Scientist: The target is erythronolide synthase, modules 5 and 6, from the Mycobacterium ulcerans group, possibly just one domain of it: MMGAGLSNIDSGELDERQLADWLIGKVGLYLNMSPGSVDVDLPLPECGIDSAMSLSLCADLQREHGIEADATIVWDYPTIRAMAAHLMSGEF

The starting design is an 89-residue minibinder: SLADLNEVINILKDIVINDQTLEKLREAFKKLEELRDRITAGFTPEQKRLVEEKRRRARELASQPDVDPSEFMDGIMKYIRMSKKIERQ

Folding the sequences together gives this model.
């Protein structure tokens, strides 16, 4: 099994669409919004995501998916679409 | 160094997971201040000036007895982010 950016974790457990859906759910939870109201192309800081929420997201990525994202990811890849693409590229 | 910055980031992650209180945030900022010279040792004078701007804001927030913890966390993270950006150049 060849999975970019994930060590020996089965990449079939998480793909870019699933990761984007997971991110939509998390952002909705942090902001108390329905997933359908979350805009995947709007920068997360503009949606109201603050630094504490950004750190929570990084902790959740590690805990739920084993992904060690840079703590600055919300600022470096500030939309859900860009973040999901970056995380699936394997550059963390 | 990036290792020093990551040490403070890990402290901040722990604070977020457990309890975001002003006392814990002030302790994290104190640690960042203790590491300041090591973090900036290789920075040019211009790079130090950019980081100092962010540091001054975080220090101002740290001095306020009733600062919003989220606002203070944001100030600390802006300082850390600027420092990491420079280290990665």
């Amino acid at each position: 099994m060849m999975g970019a950016g994930l060590s020996n974790i089965d990449s079939g457990e998480l793909d870019e669409r699933q990761l984007a859906d997971w991110l939509i759910g998390k952002v909705g939870l942090y902001l108390n919004m329905s997933p359908g109201s979350v805009d995947v192309d709007l920068p997360l800081p503009e949606c109201g995501i603050d630094s504490a929420m950004s750190l929570s997201l990084c902790a959740d990525l590690q805990r739920e998916h084993g992904i060690e994202a840079d703590a600055t990811i919300v600022w470096d890849y500030p939309t859900i679409r860009a973040m999901a693409a970056h995380l699936m590229s394997g550059e963390f | 160094s990036l290792a020093d910055l990551n040490e403070v980031i890990n402290i901040l992650k722990d604070i977020v997971i457990n309890d975001q209180t002003l006392e814990k945030l002030r302790e994290a900022f104190k640690k960042l201040e203790e590491l300041r010279d090591r973090i900036t040792a290789g920075f040019t004078p211009e790079q130090k000036r950019l980081v100092e701007e962010k540091r001054r804001r975080a220090r101002e927030l740290a001095s306020q007895p009733d600062v919003d913890p989220s606002e203070f966390m944001d100030g600390i993270m802006k300082y850390i982010r600027m420092s990491k950006k420079i280290e990665r150049q």

Where do they meet?

Colleague: At a mostly helical site. Binder helices 1 and 4 cover the target's Ser51, Ala52, Leu55 and Ala59, largely with nonpolar side chains. Helix 4 also reaches the target's Thr72 and Trp75, near the acidic Asp70 and Asp76. Every structure and binding verdict here comes from prediction, not measurement.

Scientist: True or false: with V16Y, the binder no longer binds as well as the starting design.

Colleague: True, it is predicted to bind far less well. Val16, on binder helix 1, nestles against the target's Ala52, Leu55 and Ser56. With tyrosine, no reliable bound arrangement emerges, probably because the ring is too large for that space.

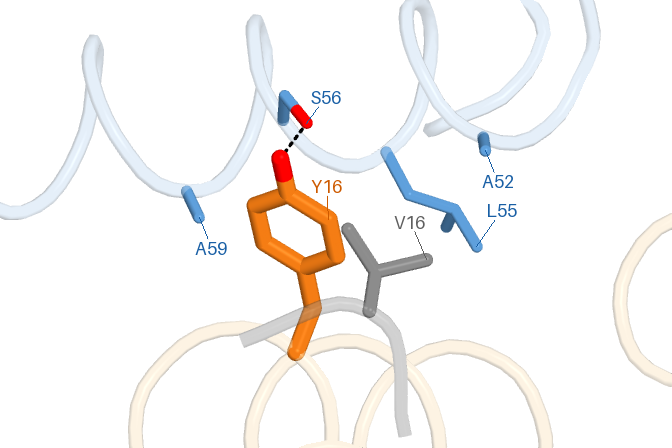
V16Y beside target Ala52, Leu55, Ser56 and Ala59, with the old side chain gray, the new one orange and target residues blue. Throughout, dashed lines are the polar contacts of just the one model drawn; the discussion ignores those that don't recur across predictions.

Scientist: Does R81H give better affinity than the running best has?

Colleague: No, predicted affinity is about equal. On binder helix 4, histidine keeps arginine's contacts with target Thr72 and Trp75 and adds a hydrogen bond to Asp76. The binder's Lys13 and Met77 gain contacts too, yet these bring no clear benefit, so the start remains the running best.

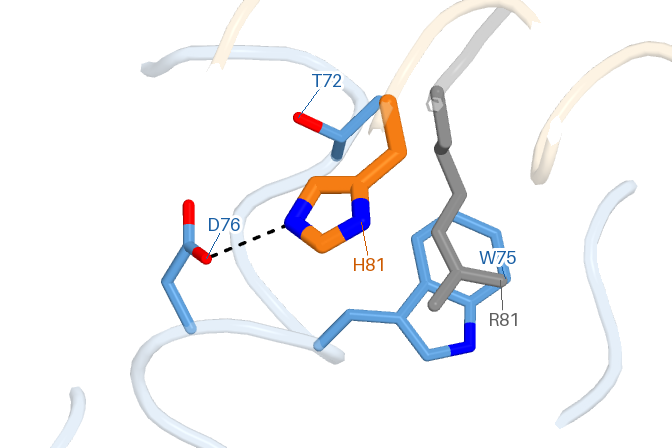
R81H with target Thr72, Trp75 and Asp76.

Scientist: Does R81E make this a better binder?

Colleague: No, a worse one by prediction. Arginine lies against target Thr72 and Trp75, whereas the glutamate design has no dependable placement. A negative charge may be unwelcome so near the target's Asp76.

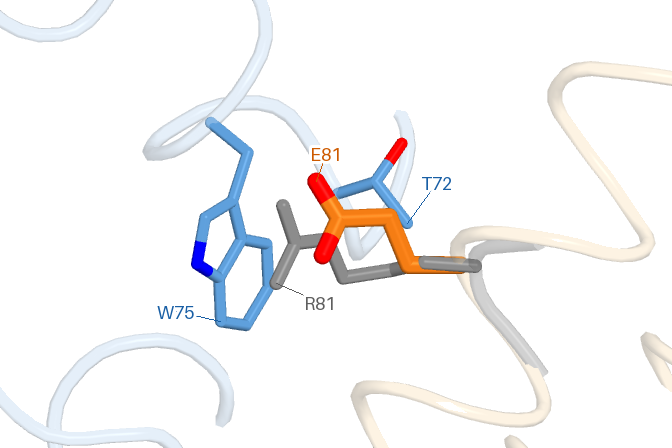
R81E with target Thr72 and Trp75.

Scientist: Tell me if L12D compromises binding.

Colleague: Yes, predicted binding is severely compromised. Leu12, on binder helix 1, only grazes target Leu55, but with aspartate the complex becomes uncertain. That small contact hardly explains the loss. Perhaps leucine supports the binder's own packing, where burying a charge would be costly.

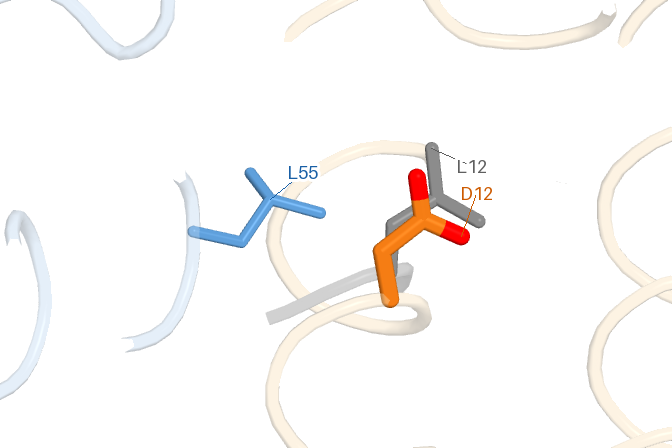
L12D laid onto the earlier design's pose, with target Leu55.

Scientist: Does the R81Y variant hold on to the target more tightly?

Colleague: Seemingly yes, its modelled grip tightens. Tyrosine preserves the packing against target Thr72 and Trp75 and hydrogen-bonds to Asp76. Binder Asp74 also gains packing against target Ser51, and binder Met77 against Trp75. A ring with a polar tip appears to suit this partly aromatic, partly acidic patch. This design becomes the running best.

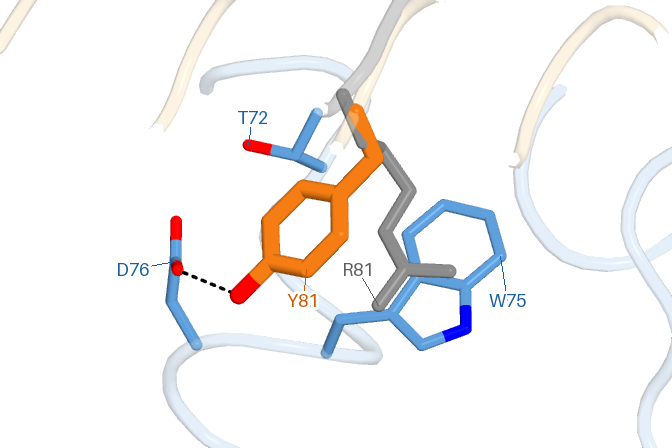
R81Y with target Thr72, Trp75 and Asp76.

Scientist: True or false: with K84F, the binder no longer binds as well as the running best.

Colleague: True, computed binding is weaker. Lys84, on binder helix 4, forms a salt bridge with target Asp70. Phenylalanine trades that for contact with Thr72, apparently a poor exchange. The binder also loses Tyr81's hydrogen bond and Asp74's packing against target Ser51.

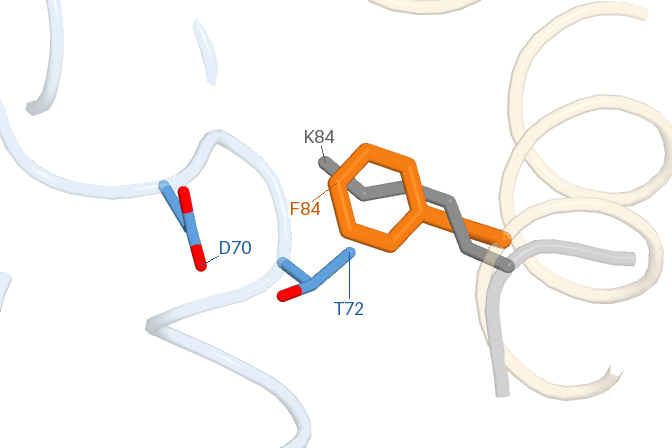
K84F with target Asp70 and Thr72.

Scientist: Does K84Y give better affinity than the running best has?

Colleague: No, poorer predicted affinity. Tyrosine merely brushes target Asp70, where lysine makes a salt bridge. Binder Lys13 picks up contact with target Leu55, but neither that nor a neutral hydroxyl seems to replace the charge pair.

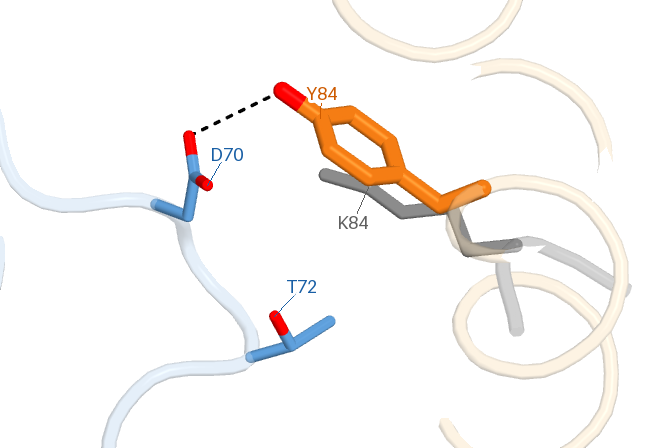
K84Y with target Asp70 and Thr72.

Scientist: Does R88D make this a better binder?

Colleague: No, it is expected to be a worse one. Arg88, near the end of binder helix 4, forms salt bridges with target Asp70 and Asp76 and a hydrogen bond to Thr72. Aspartate makes no lasting contact, plausibly because it is short and carries the same charge as that patch.

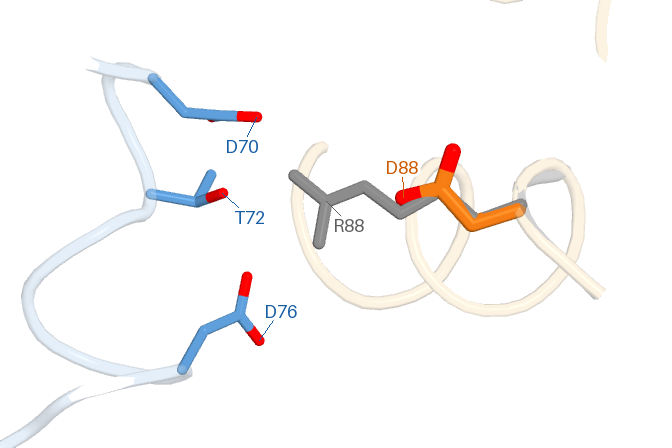
R88D with target Asp70, Thr72 and Asp76.

Scientist: Tell me if Y81Q compromises binding.

Colleague: Yes, and the predicted loss is large. Tyrosine rests against target Thr72 and Trp75 while bonding to Asp76; with glutamine, the binder finds no convincing position. Glutamine can form hydrogen bonds, but it probably lacks the reach and broad packing surface useful here.

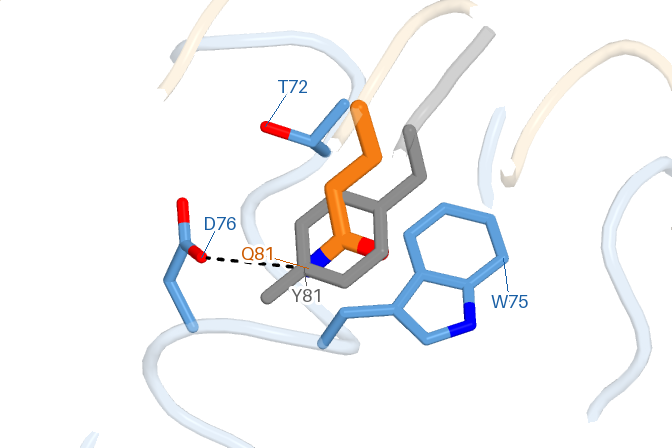
Y81Q with target Thr72, Trp75 and Asp76.

Scientist: Does the K84E variant hold on more tightly?

Colleague: Seemingly not; its modelled grip loosens greatly. The lysine that pairs with target Asp70 becomes an acid, and no trustworthy complex results. Repulsion would explain why this costs more than either uncharged ring at the same position.

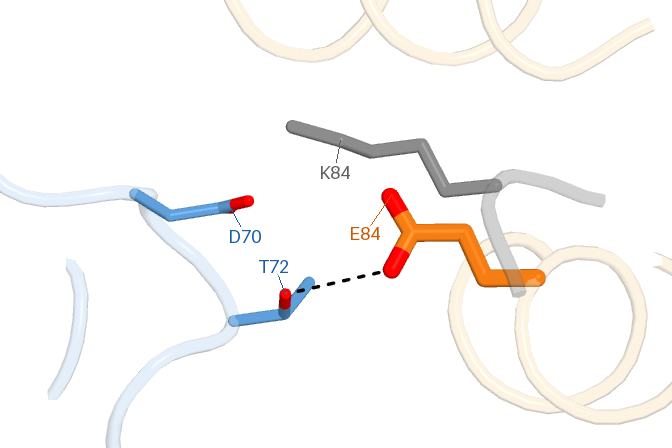
K84E with target Asp70 and Thr72.

Scientist: True or false: with M77W, the binder falls short of the running best.

Colleague: True, it is predicted to bind less well. Met77, on binder helix 4, touches target Ser51, Leu55 and Trp75. Tryptophan adds Ala71 and Thr72, but binder Val16 loses its packing against target Ser56, as does binder Asp74 against Ser51. The rigid bulk may nudge the surrounding interface out of place.

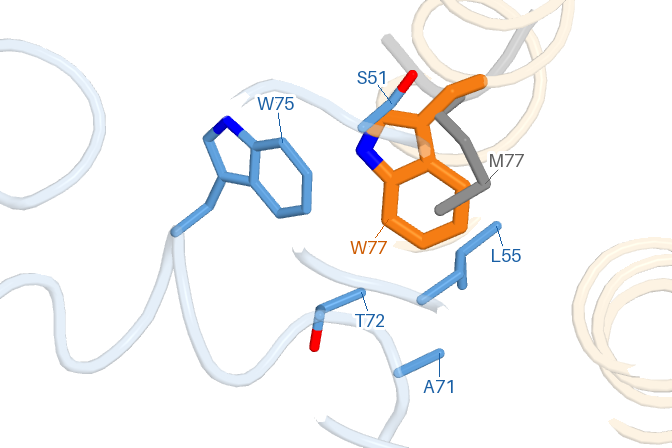
M77W with target Ser51, Leu55, Ala71, Thr72 and Trp75.

Scientist: Does Y81F give better affinity than the running best has?

Colleague: No, far poorer computed affinity. Phenylalanine keeps the ring but lacks the hydroxyl for bonding to target Asp76, and the binder's placement becomes unreliable. This suggests that a ring against Thr72 and Trp75 is insufficient without a hydrogen-bond donor.

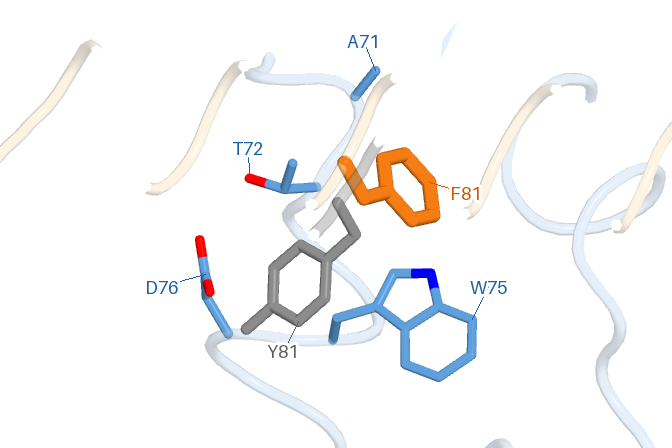
Y81F with target Ala71, Thr72, Trp75 and Asp76.

Scientist: Does K84R make this a better binder?

Colleague: No, the prediction makes it a worse one. Both side chains form a salt bridge with target Asp70, so the contacts don't explain the difference. Lysine's smaller charged tip may simply fit better.

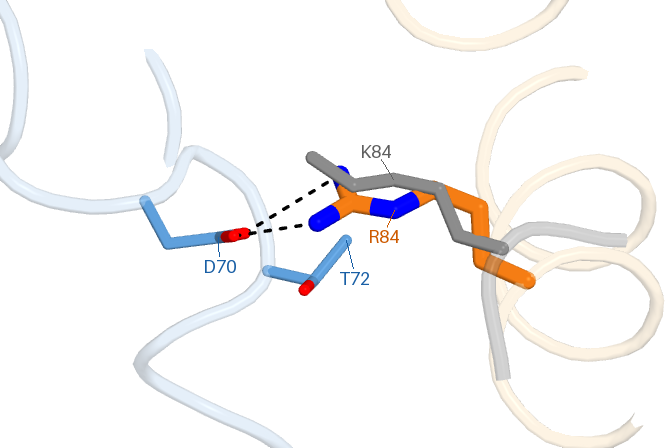
K84R with target Asp70 and Thr72.

Scientist: Tell me if Q20F compromises binding.

Colleague: It doesn't; it strengthens predicted binding. Gln20, in a binder loop, scarcely reaches target Ala52, while phenylalanine settles against it. Binder Lys13 also gains contact with target Leu55. The ring probably extends the nonpolar interface by covering alanine's methyl group. Q20F joins R81Y in the running best.

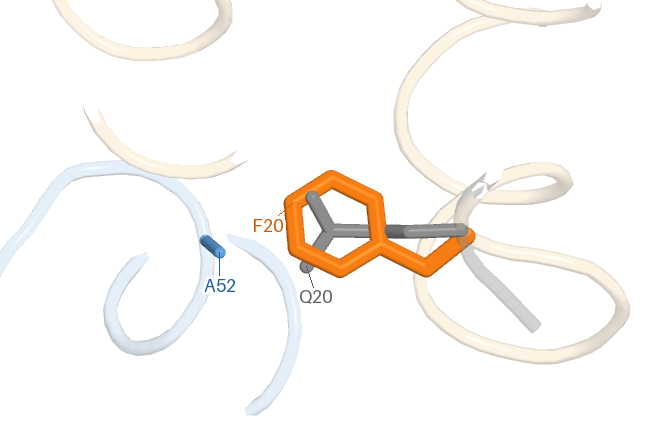
Q20F with target Ala52.

Scientist: Does the I17E variant hold on more tightly?

Colleague: Seemingly not; its modelled grip stays similar. On binder helix 1, both isoleucine and glutamate lean on target Ala59. Glutamate's carbon stem may supply the contact while its charge stays in water. Binder Met77 loses touch with target Leu55, and the running best keeps Ile17.

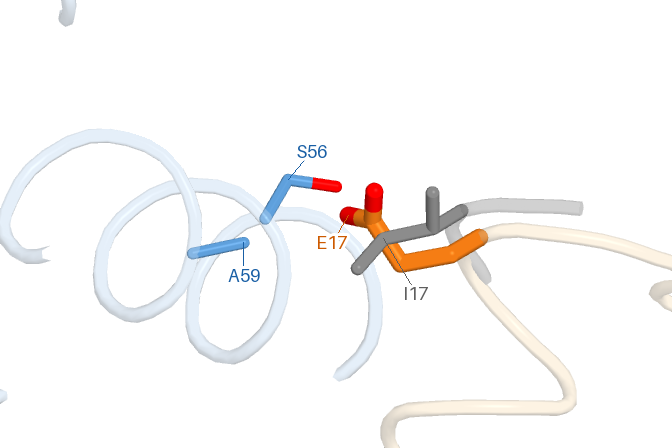
I17E with target Ser56 and Ala59.

Scientist: True or false: with D74H, the binder no longer binds as well as the running best.

Colleague: True, weaker binding is expected. Asp74, on binder helix 4, hydrogen-bonds to both the backbone and the side chain of target Ser51. Histidine retains only the side-chain bond, so the compact carboxylate seems better shaped to engage both.

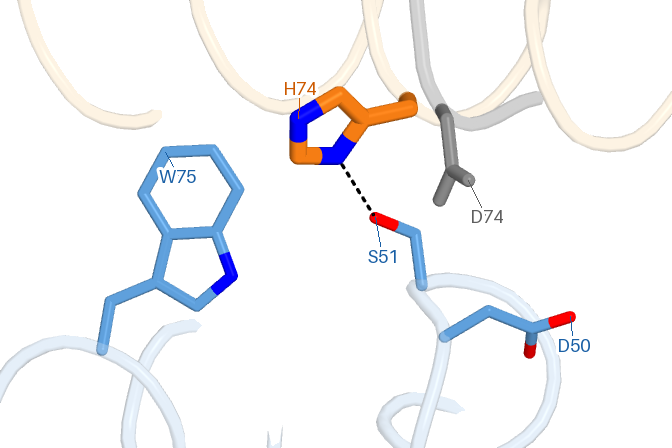
D74H with target Asp50, Ser51 and Trp75.

Scientist: Does Y81W give better affinity than the running best has?

Colleague: No, predicted affinity is poorer. Like tyrosine, tryptophan contacts target Thr72 and Trp75 and hydrogen-bonds to Asp76, which leaves the loss unexplained. Its larger ring system may meet the same partners with less favorable geometry.

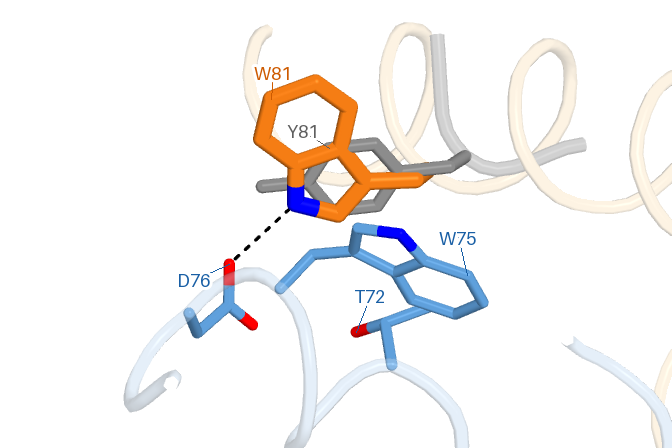
Y81W with target Thr72, Trp75 and Asp76.

Scientist: Does I9Q make this a better binder?

Colleague: Yes, it is predicted to. Ile9, on binder helix 1, sits against target Ala71; glutamine instead hydrogen-bonds to Asp70. An amide that can donate a hydrogen bond probably suits this acidic edge better than a hydrocarbon does. I9Q is carried into the running best.

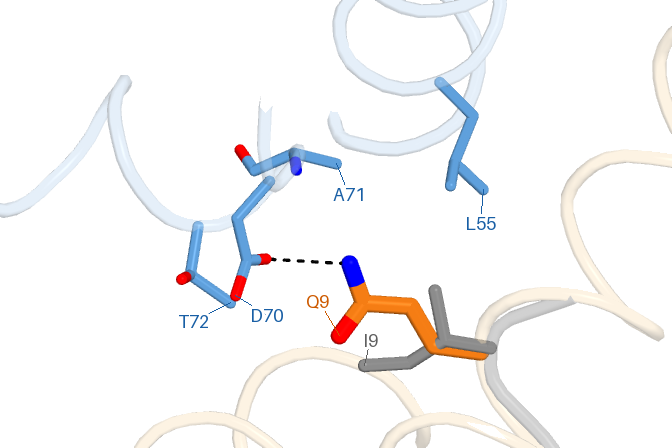
I9Q with target Leu55, Asp70, Ala71 and Thr72.

Scientist: Tell me if L35K compromises binding.

Colleague: No, computed binding is intact and about the same. Position 35 lies on binder helix 2, where neither leucine nor lysine keeps contact with the target, which likely explains the tolerance. The substitution is not carried forward.

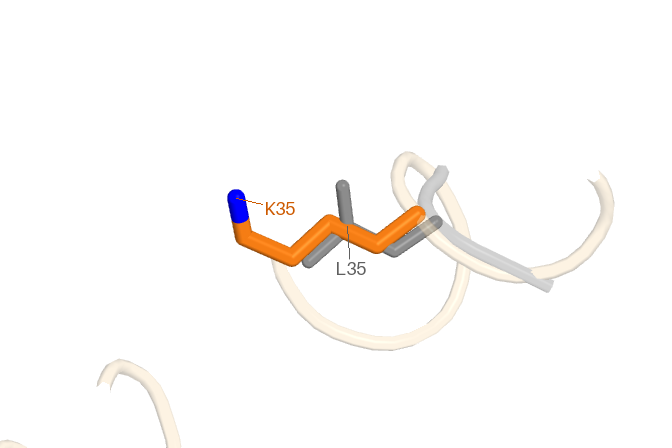
L35K, with no target residue close enough to be drawn.

Scientist: Which design is best overall?

Colleague: The one combining I9Q, Q20F and R81Y. Its interface is confidently modelled, and it is predicted to bind far better than the start: SLADLNEVQNILKDIVINDFTLEKLREAFKKLEELRDRITAGFTPEQKRLVEEKRRRARELASQPDVDPSEFMDGIMKYIYMSKKIERQ

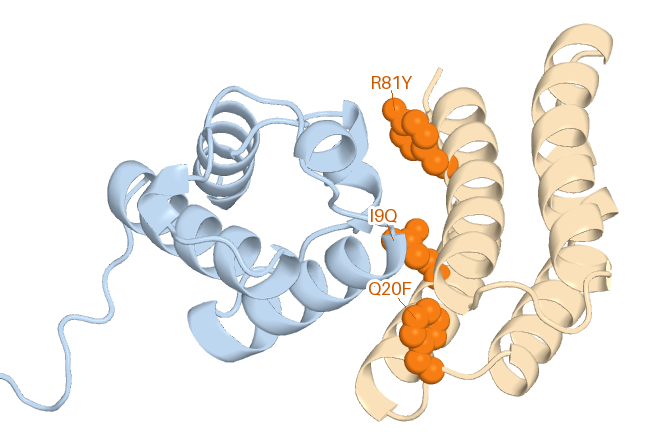
The whole final complex, with the target pale blue, the binder pale orange, and the side chains from I9Q, Q20F and R81Y as orange spheres.

Scientist: So what does this target want from a binder?

Colleague: The predictions favor well-fitted nonpolar cover over the target's Ala52, Leu55 and Trp75, supplied by the binder's Val16, Phe20, Met73 and Met77, with Lys78 also against Trp75. Binder Lys13 and Ile17 cover target Ala59, and position 17 tolerates glutamate.

Around that center, they favor specific polar partners on the binder: aspartate at 74 for target Ser51, glutamine at 9 and lysine at 84 for target Asp70, and arginine at 88 for both Asp70 and Asp76. At binder position 81, tyrosine fares best of the residues tried, combining packing with a hydrogen bond to target Asp76. Histidine and tryptophan make that bond too without matching it, so shape probably matters as well.

The predictions argue against bulky rings at binder positions 16 and 77, acids at 12, 81, 84 and 88, and even the conservative substitutions Y81F and K84R.